The target is heat shock cognate 70 from Venturia, possibly a single domain of it.

Target sequence: MNRLPSGRINYLIRENEDYENEDGIEAERQQAKNRLEDYVHKLRDSIDDPAMNKKIGAGDKAKLYNQVVDVIAWLDGGSEMASSETYAKKKQELEDIAVPMIGRL

Starting nanobody binder, numbered sequentially along the chain: EVQLVESGGGLVQPGGSLRLSCTASGMIFRINGMGWYRQAPGNQRELAATILSSGLPIYADSVKGRFTISRDKNTVYLQMNSLKPEDTAVYYCHLHALVSSGTTGNYWGQGTQVTVSS

The predicted pose of the binder on its target:
Amino acid sequence: MNRLPSGRINYLIRENEDYENEDGIEAERQQAKNRLEDYVHKLRDSIDDPAMNKKIGAGDKAKLYNQVVDVIAWLDGGSEMASSETYAKKKQELEDIAVPMIGRL
Amino acid sequence: EVQLVESGGGLVQPGGSLRLSCTASGMIFRINGMGWYRQAPGNQRELAATILSSGLPIYADSVKGRFTISRDKNTVYLQMNSLKPEDTAVYYCHLHALVSSGTTGNYWGQGTQVTVSS
Repeated sequence: MNRLPSGRINYLIRENEDYENEDGIEAERQQAKNRLEDYVHKLRDSIDDPAMNKKIGAGDKAKLYNQVVDVIAWLDGGSEMASSETYAKKKQELEDIAVPMIGRL
Repeated sequence: EVQLVESGGGLVQPGGSLRLSCTASGMIFRINGMGWYRQAPGNQRELAATILSSGLPIYADSVKGRFTISRDKNTVYLQMNSLKPEDTAVYYCHLHALVSSGTTGNYWGQGTQVTVSS
């Protein structure tokens, strides 16, 4: 059984750890993006719901719709490799507007 | 630069009618919503009517059945019938639009006075 040089083993371990860390960062980024996408589409569906429409004033409905469309436009063209923290911040900002108007989903 | 040109305001007796129009110009990729907000003296600006890109109109309860909003391309129209003194306000055209990839903006007209008085 041939034993690899100690320096080569450490290099391979470090390279593998860097690769796993990059995969973990990308996984968290994608999860944060998915949570935002799910939330914003649920909000859009809620705005179209007749039962919810009766409980939201016209001005609040228009404001929430505009915020929803802003986030969708950002996701479609402005989010270009945004960090997980950026996606989470966008979701929190949207919740801060939506929860007082329509509650939690 | 996006610009909004409003017209159609004025003085009218109670029960009368006015038709507002507003045309958007400049670099606009997509209109998301276009309509009017109004502000009476001493009050906050409030939505009167807007029409969404889907064609869905949104009206304040105070104007439902009396106001009709419509849009043709970059121009939005507000037909105001059965006007009441409480409709007296400055009416501001509002545009919510996609103006570049991933970027939306909110644009406001300079306002047009509507006065309903005997």

Every structure and outcome here is a computed prediction, and none was measured in an experiment.

What happens when the binder takes N to R at position 32 and L to I at position 98?

Prediction: The pair is severely damaging. N32 in CDR1 rested on target V69, and L98 in CDR3 grazed target A73. The variant has no reliable pose, and neither substitution can be blamed individually.

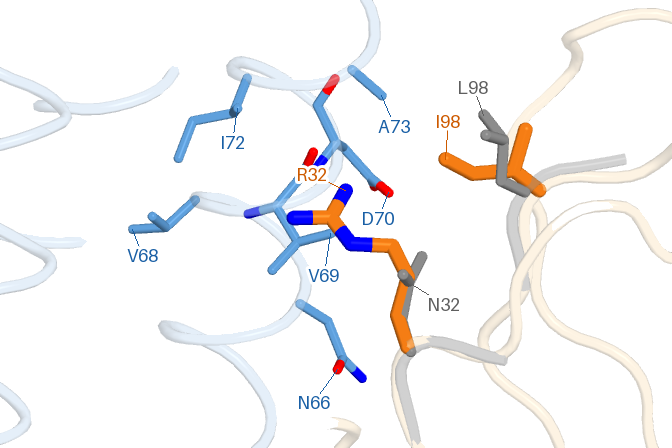
Substitutions R32 and I98 overlaid on the earlier pose near target V69 and A73, with old side chains gray, new ones orange and target residues blue. Here and below, any dashes link polar atoms that lie close in one sampled model; the discussion ignores those that don't recur across predictions.

How does G to D at position 33, in CDR1, fare?

Prediction: It destabilizes the complex. G33 had no lasting contact, whereas D33 forms a salt bridge with target R44 and a hydrogen bond with target Y65. The binder sits differently, however, so these bonds may come at the expense of the original fit.

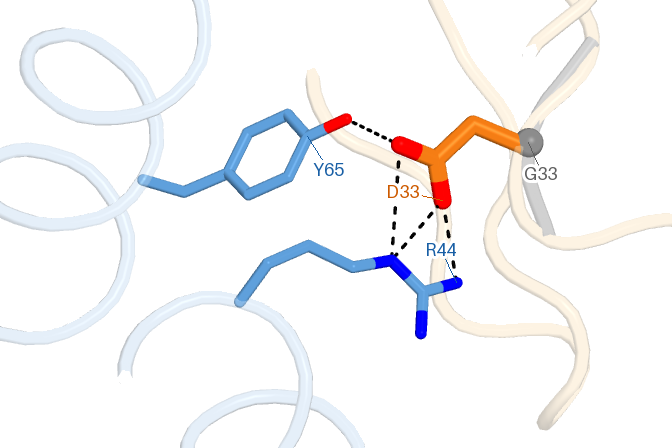
G to D at position 33 near target R44 and Y65, with the old binder overlaid on the new pose.

What about T to V at position 103, in CDR3?

Prediction: This is advantageous, and the variant becomes the incumbent, the best design so far. A methyl replaces a hydroxyl, but neither residue steadily touches the target, so contacts do not explain the gain.

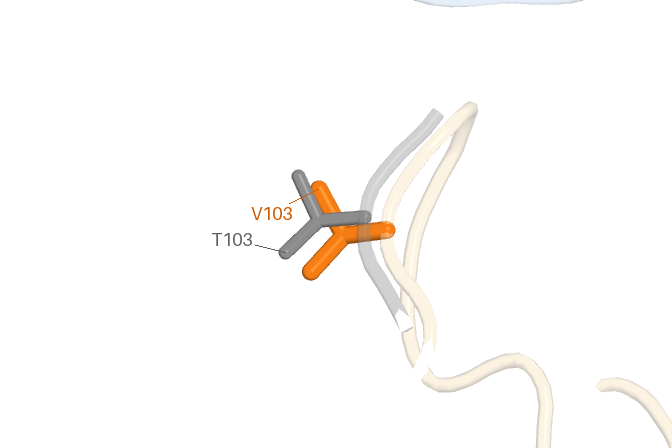
T to V at position 103, with no target residue close enough to draw.

What follows from L to M at position 52 and P to E at position 57, both in CDR2?

Prediction: Together they stabilize the complex, and both join V103 in the incumbent. L52 lay against target Y65, and the more flexible M52 reaches target A62 as well. Position 57 makes no steady contact either way, but binder S54 now hydrogen-bonds to Y65 and binder L56 leans on it. A closer fit around that ring may explain the gain, though neither substitution is tested alone.

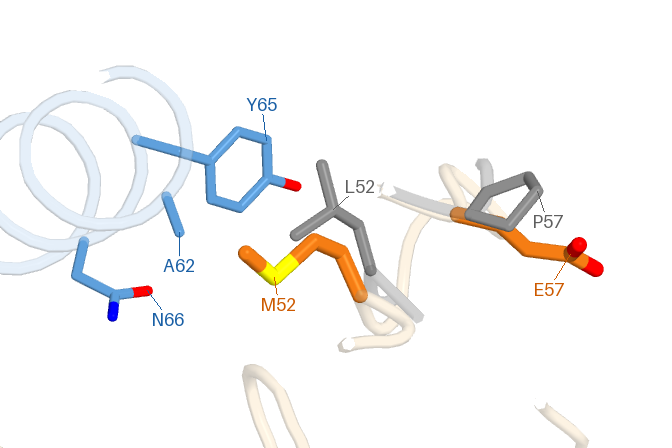
Substitutions M52 and E57, with target A62, Y65 and N66.

How does CDR2 respond to S to R at position 54 and I to R at position 58?

Prediction: The complex is greatly destabilized, and no dependable pose emerges. S54 bonded to target Y65, while I58 nestled against target A58, K61 and A62. Long, positive side chains may fit poorly here, especially beside K61.

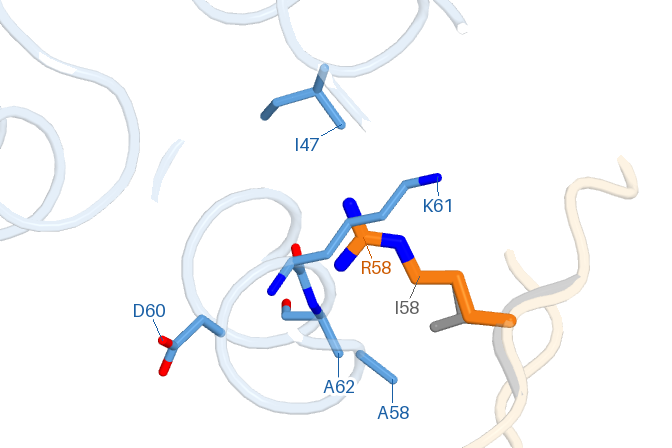
I to R at position 58, overlaid on the earlier pose near target A58, K61 and A62.

What does H to R at position 96, in CDR3, do?

Prediction: It is very damaging. H96 hydrogen-bonded to target N66 and D70 and lay against N66 and V69. R96 still touches N66 and forms a salt bridge with D70, to which binder N32 now bonds too. Yet the incumbent's hydrogen bonds from T104 to D70 and from S101 to the backbone of target G77 disappear. The longer side chain seems to unsettle the loop.

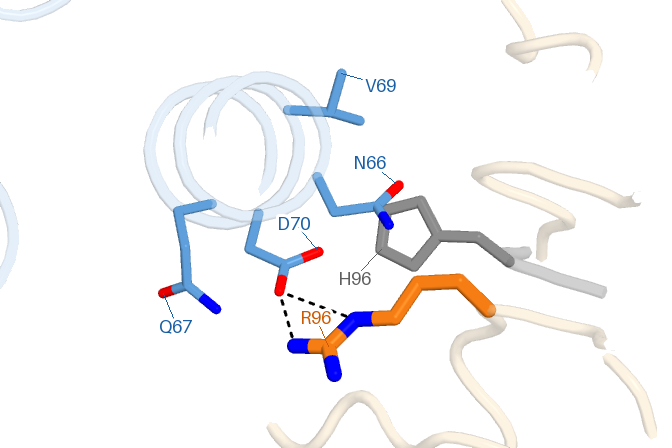
H to R at position 96, with target N66, V69 and D70.

Suppose the binder takes N to D at position 32 and S to R at position 101?

Prediction: The pair is tolerated, with no clear gain, so the incumbent stays. D32, similar in size to asparagine, keeps the contact with target V69. R101 preserves the hydrogen bond to the backbone of target G77 and also rests against that residue.

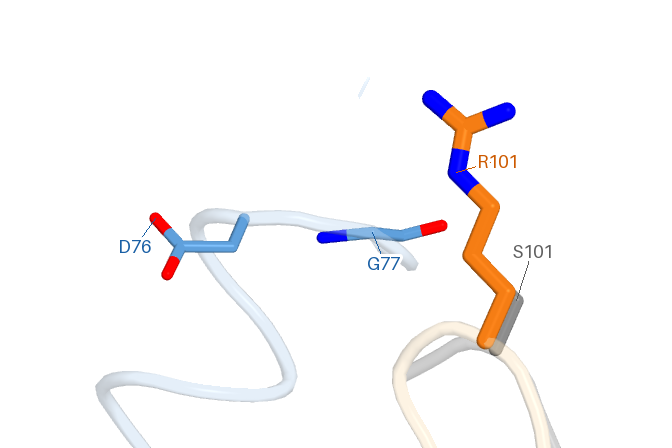
S to R at position 101, with target D76 and G77.

What is the effect of N to W at position 32?

Prediction: This substitution destabilizes the complex. W32 still meets target V69, but binder H96 loses its contact there, and binder S54 and L56 let go of target Y65. The bulky ring probably displaces neighboring contacts.

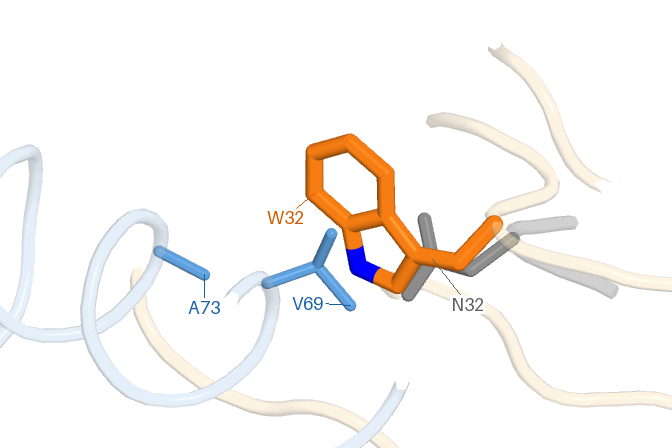
N to W at position 32, with target V69 and A73.

How does H to I at position 96 turn out?

Prediction: It is tolerated, roughly matching the incumbent without replacing it. The hydrogen bonds to target N66 and D70 give way to nonpolar contacts with target Y65 and I72. Because the pose changes, this does not show that isoleucine suits the original arrangement.

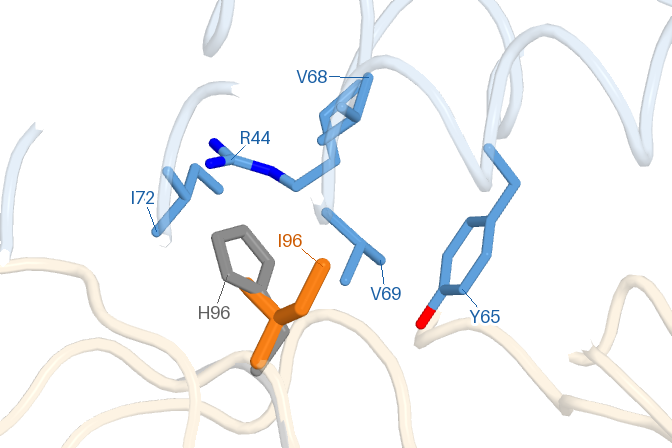
H to I at position 96 near target Y65 and I72, with the old binder overlaid on the new pose.

What comes of T to G at position 104, in CDR3?

Prediction: The complex is strongly destabilized. T104 both pressed against target D70 and hydrogen-bonded to it, while glycine only brushes it. Binder L98 settles onto target A73, but binder H96 loses its N66 bond and V69 contact, and binder S101 its G77 bond. Threonine appears to steady the surrounding loop.

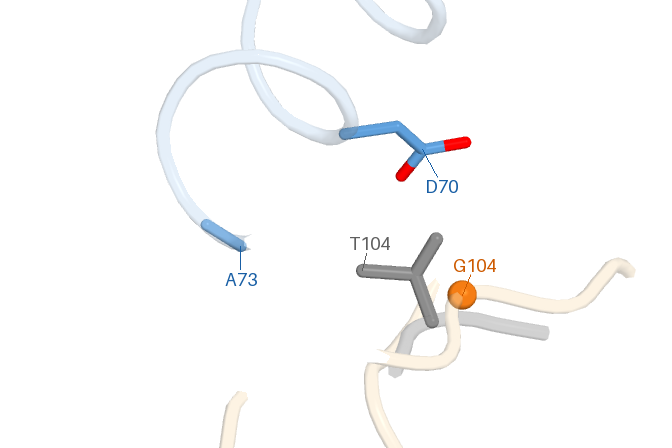
T to G at position 104, with target D70 and A73.

What about Y to K at position 59 with T to K at position 104?

Prediction: The combination is highly damaging and yields no trustworthy pose. Y59 in CDR2 only skimmed target A58. Lysine at 104 could in principle pair with target D70, but may be too long to replace threonine's close contact.

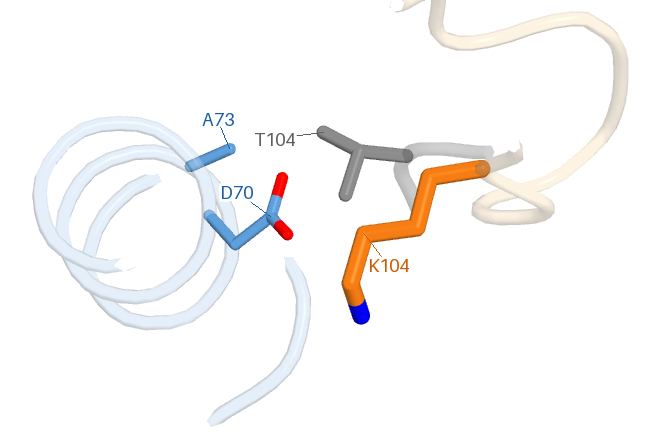
T to K at position 104, with target D70 and A73.

How do I to V at position 58 and T to N at position 104 fare together?

Prediction: They markedly destabilize the complex. The shorter V58 keeps target A58 and K61 but loses A62. N104 still bonds to target D70, without threonine's snug fit. Binder L56 and S101 also lose their contacts with Y65 and G77. Keeping the D70 bond is apparently not enough for this pair.

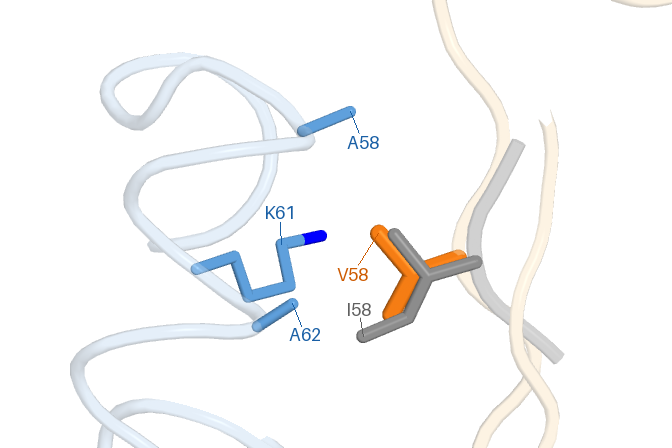
I to V at position 58, with target A58, K61 and A62.

What does G to D at position 33 do on the current incumbent?

Prediction: It is damaging, as it was on the starting binder. D33 again replaces a noncontacting glycine and engages target R44 and Y65 in a changed pose. The salt bridge seems not to repay that rearrangement.

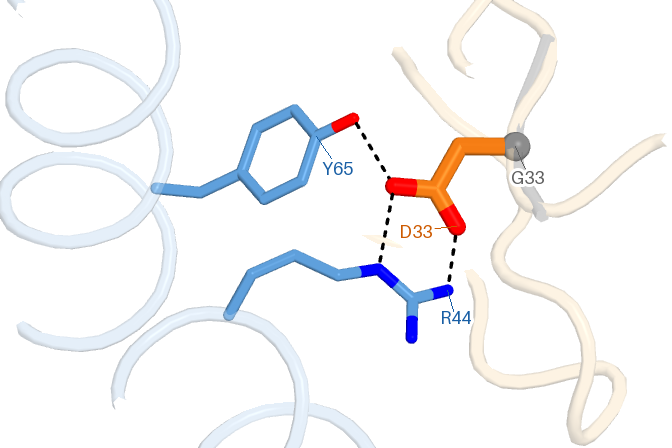
G to D at position 33 near target R44 and Y65, with the old binder overlaid on the new pose.

What happens with G to E at position 102, in CDR3?

Prediction: The substitution is severely damaging. G102 lightly touched target A73, W74, G77 and G78. E102 leans on G78, and neighboring S101 loses its bond to G77. The loop may need glycine's small size or flexibility to lie this close.

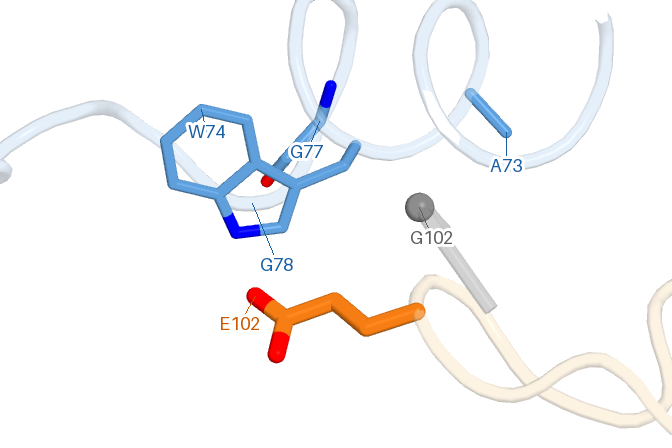
G to E at position 102, with target A73, W74, G77 and G78.

Suppose the binder takes S to D at position 54 and T to R at position 104?

Prediction: The complex is greatly destabilized, with no convincing pose. The substitutions remove the hydroxyl-bearing residues that bonded to target Y65 and D70, so either or both could be responsible.

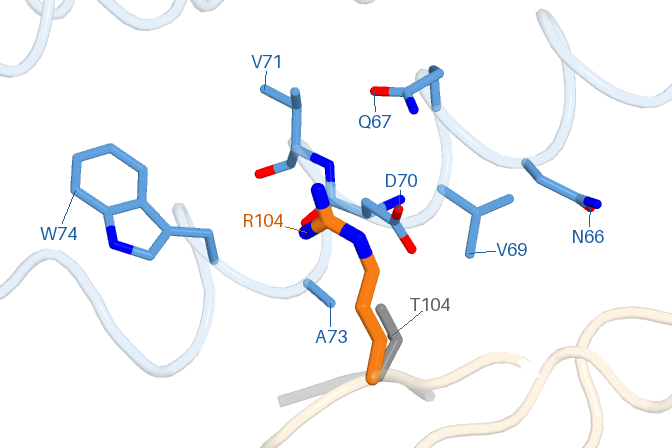
T to R at position 104, overlaid on the earlier pose near target N66, D70 and A73.

How does I to R at position 58 fare alone?

Prediction: It is very damaging, leaving the pose unresolved even with binder S54 intact. The small methyl groups of target A58 and A62 probably favor a nonpolar partner, and target K61 may repel arginine.

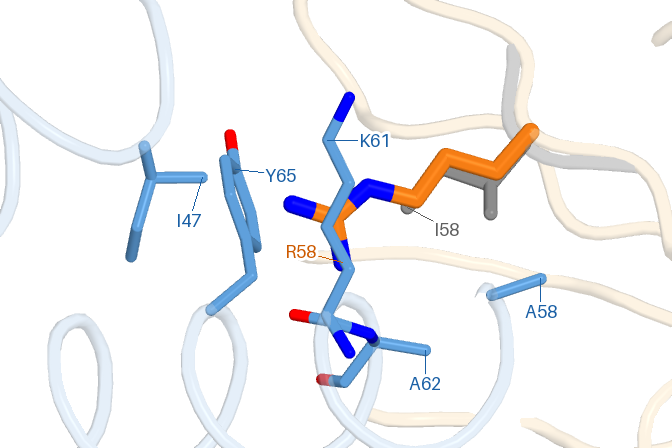
I to R at position 58, overlaid on the earlier pose near target A58, K61 and A62.

What follows from I to V at position 58 with H to N at position 96?

Prediction: This pair sharply destabilizes the complex, and no reliable pose is found. Both side chains shrink, possibly loosening the hold on target A62 and on target N66 and D70 at once. Their separate effects are unknown.

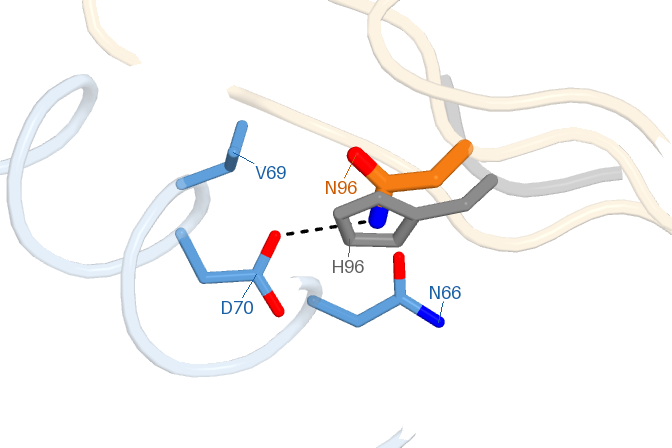
H to N at position 96, with target N66, V69 and D70.

What does L to H at position 98 do?

Prediction: It is strongly damaging. H98 sits more firmly on target A73 than leucine did, but binder S101 loses its bond to target G77. The stiffer, more polar side chain may shift CDR3.

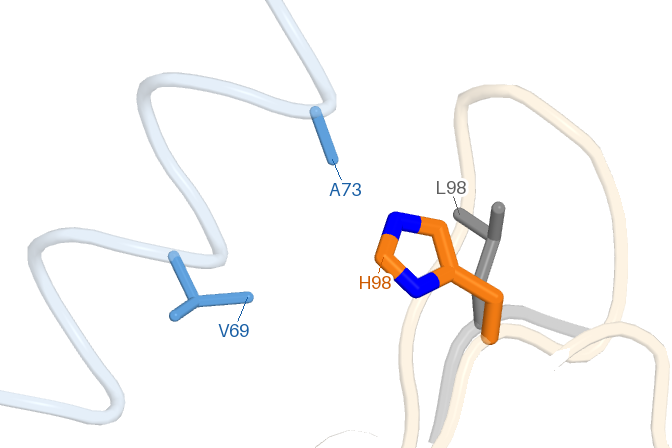
L to H at position 98, with target V69 and A73.

The best design comes from round 4 and carries T to V at position 103, L to M at position 52 and P to E at position 57. It is predicted to bind much better than the starting nanobody, with moderate confidence in the modelled interface.

Final sequence: EVQLVESGGGLVQPGGSLRLSCTASGMIFRINGMGWYRQAPGNQRELAATIMSSGLEIYADSVKGRFTISRDKNTVYLQMNSLKPEDTAVYYCHLHALVSSGVTGNYWGQGTQVTVSS

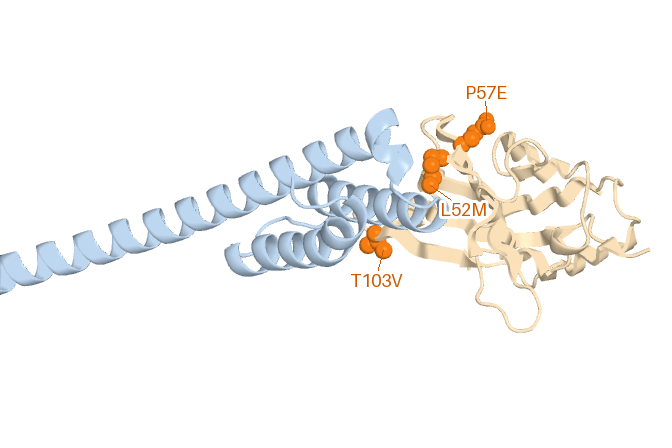
The whole final complex, with the target pale blue, the binder pale orange and the substituted side chains as orange spheres.

Against this helical surface, the predictions favor nonpolar side chains at one end: framework L47 on target A58 and G59, I58 on target A58, K61 and A62, and M52 and L56 around target Y65, where binder S54 adds a hydrogen bond. In the middle they favor compact polar residues: N32 on target V69, H96 bonding to target N66 and D70, and T104 fitted against D70. At the far end they favor keeping binder L98, G102 and V103, and a hydrogen bond from position 101 to the target's G77 backbone.

They disfavor tryptophan at binder position 32, aspartate at 33, arginine at 58 or 96, histidine at 98, glutamate at 102 and glycine at 104. Throughout, an added contact or salt bridge seems worth little if it disturbs the existing fit.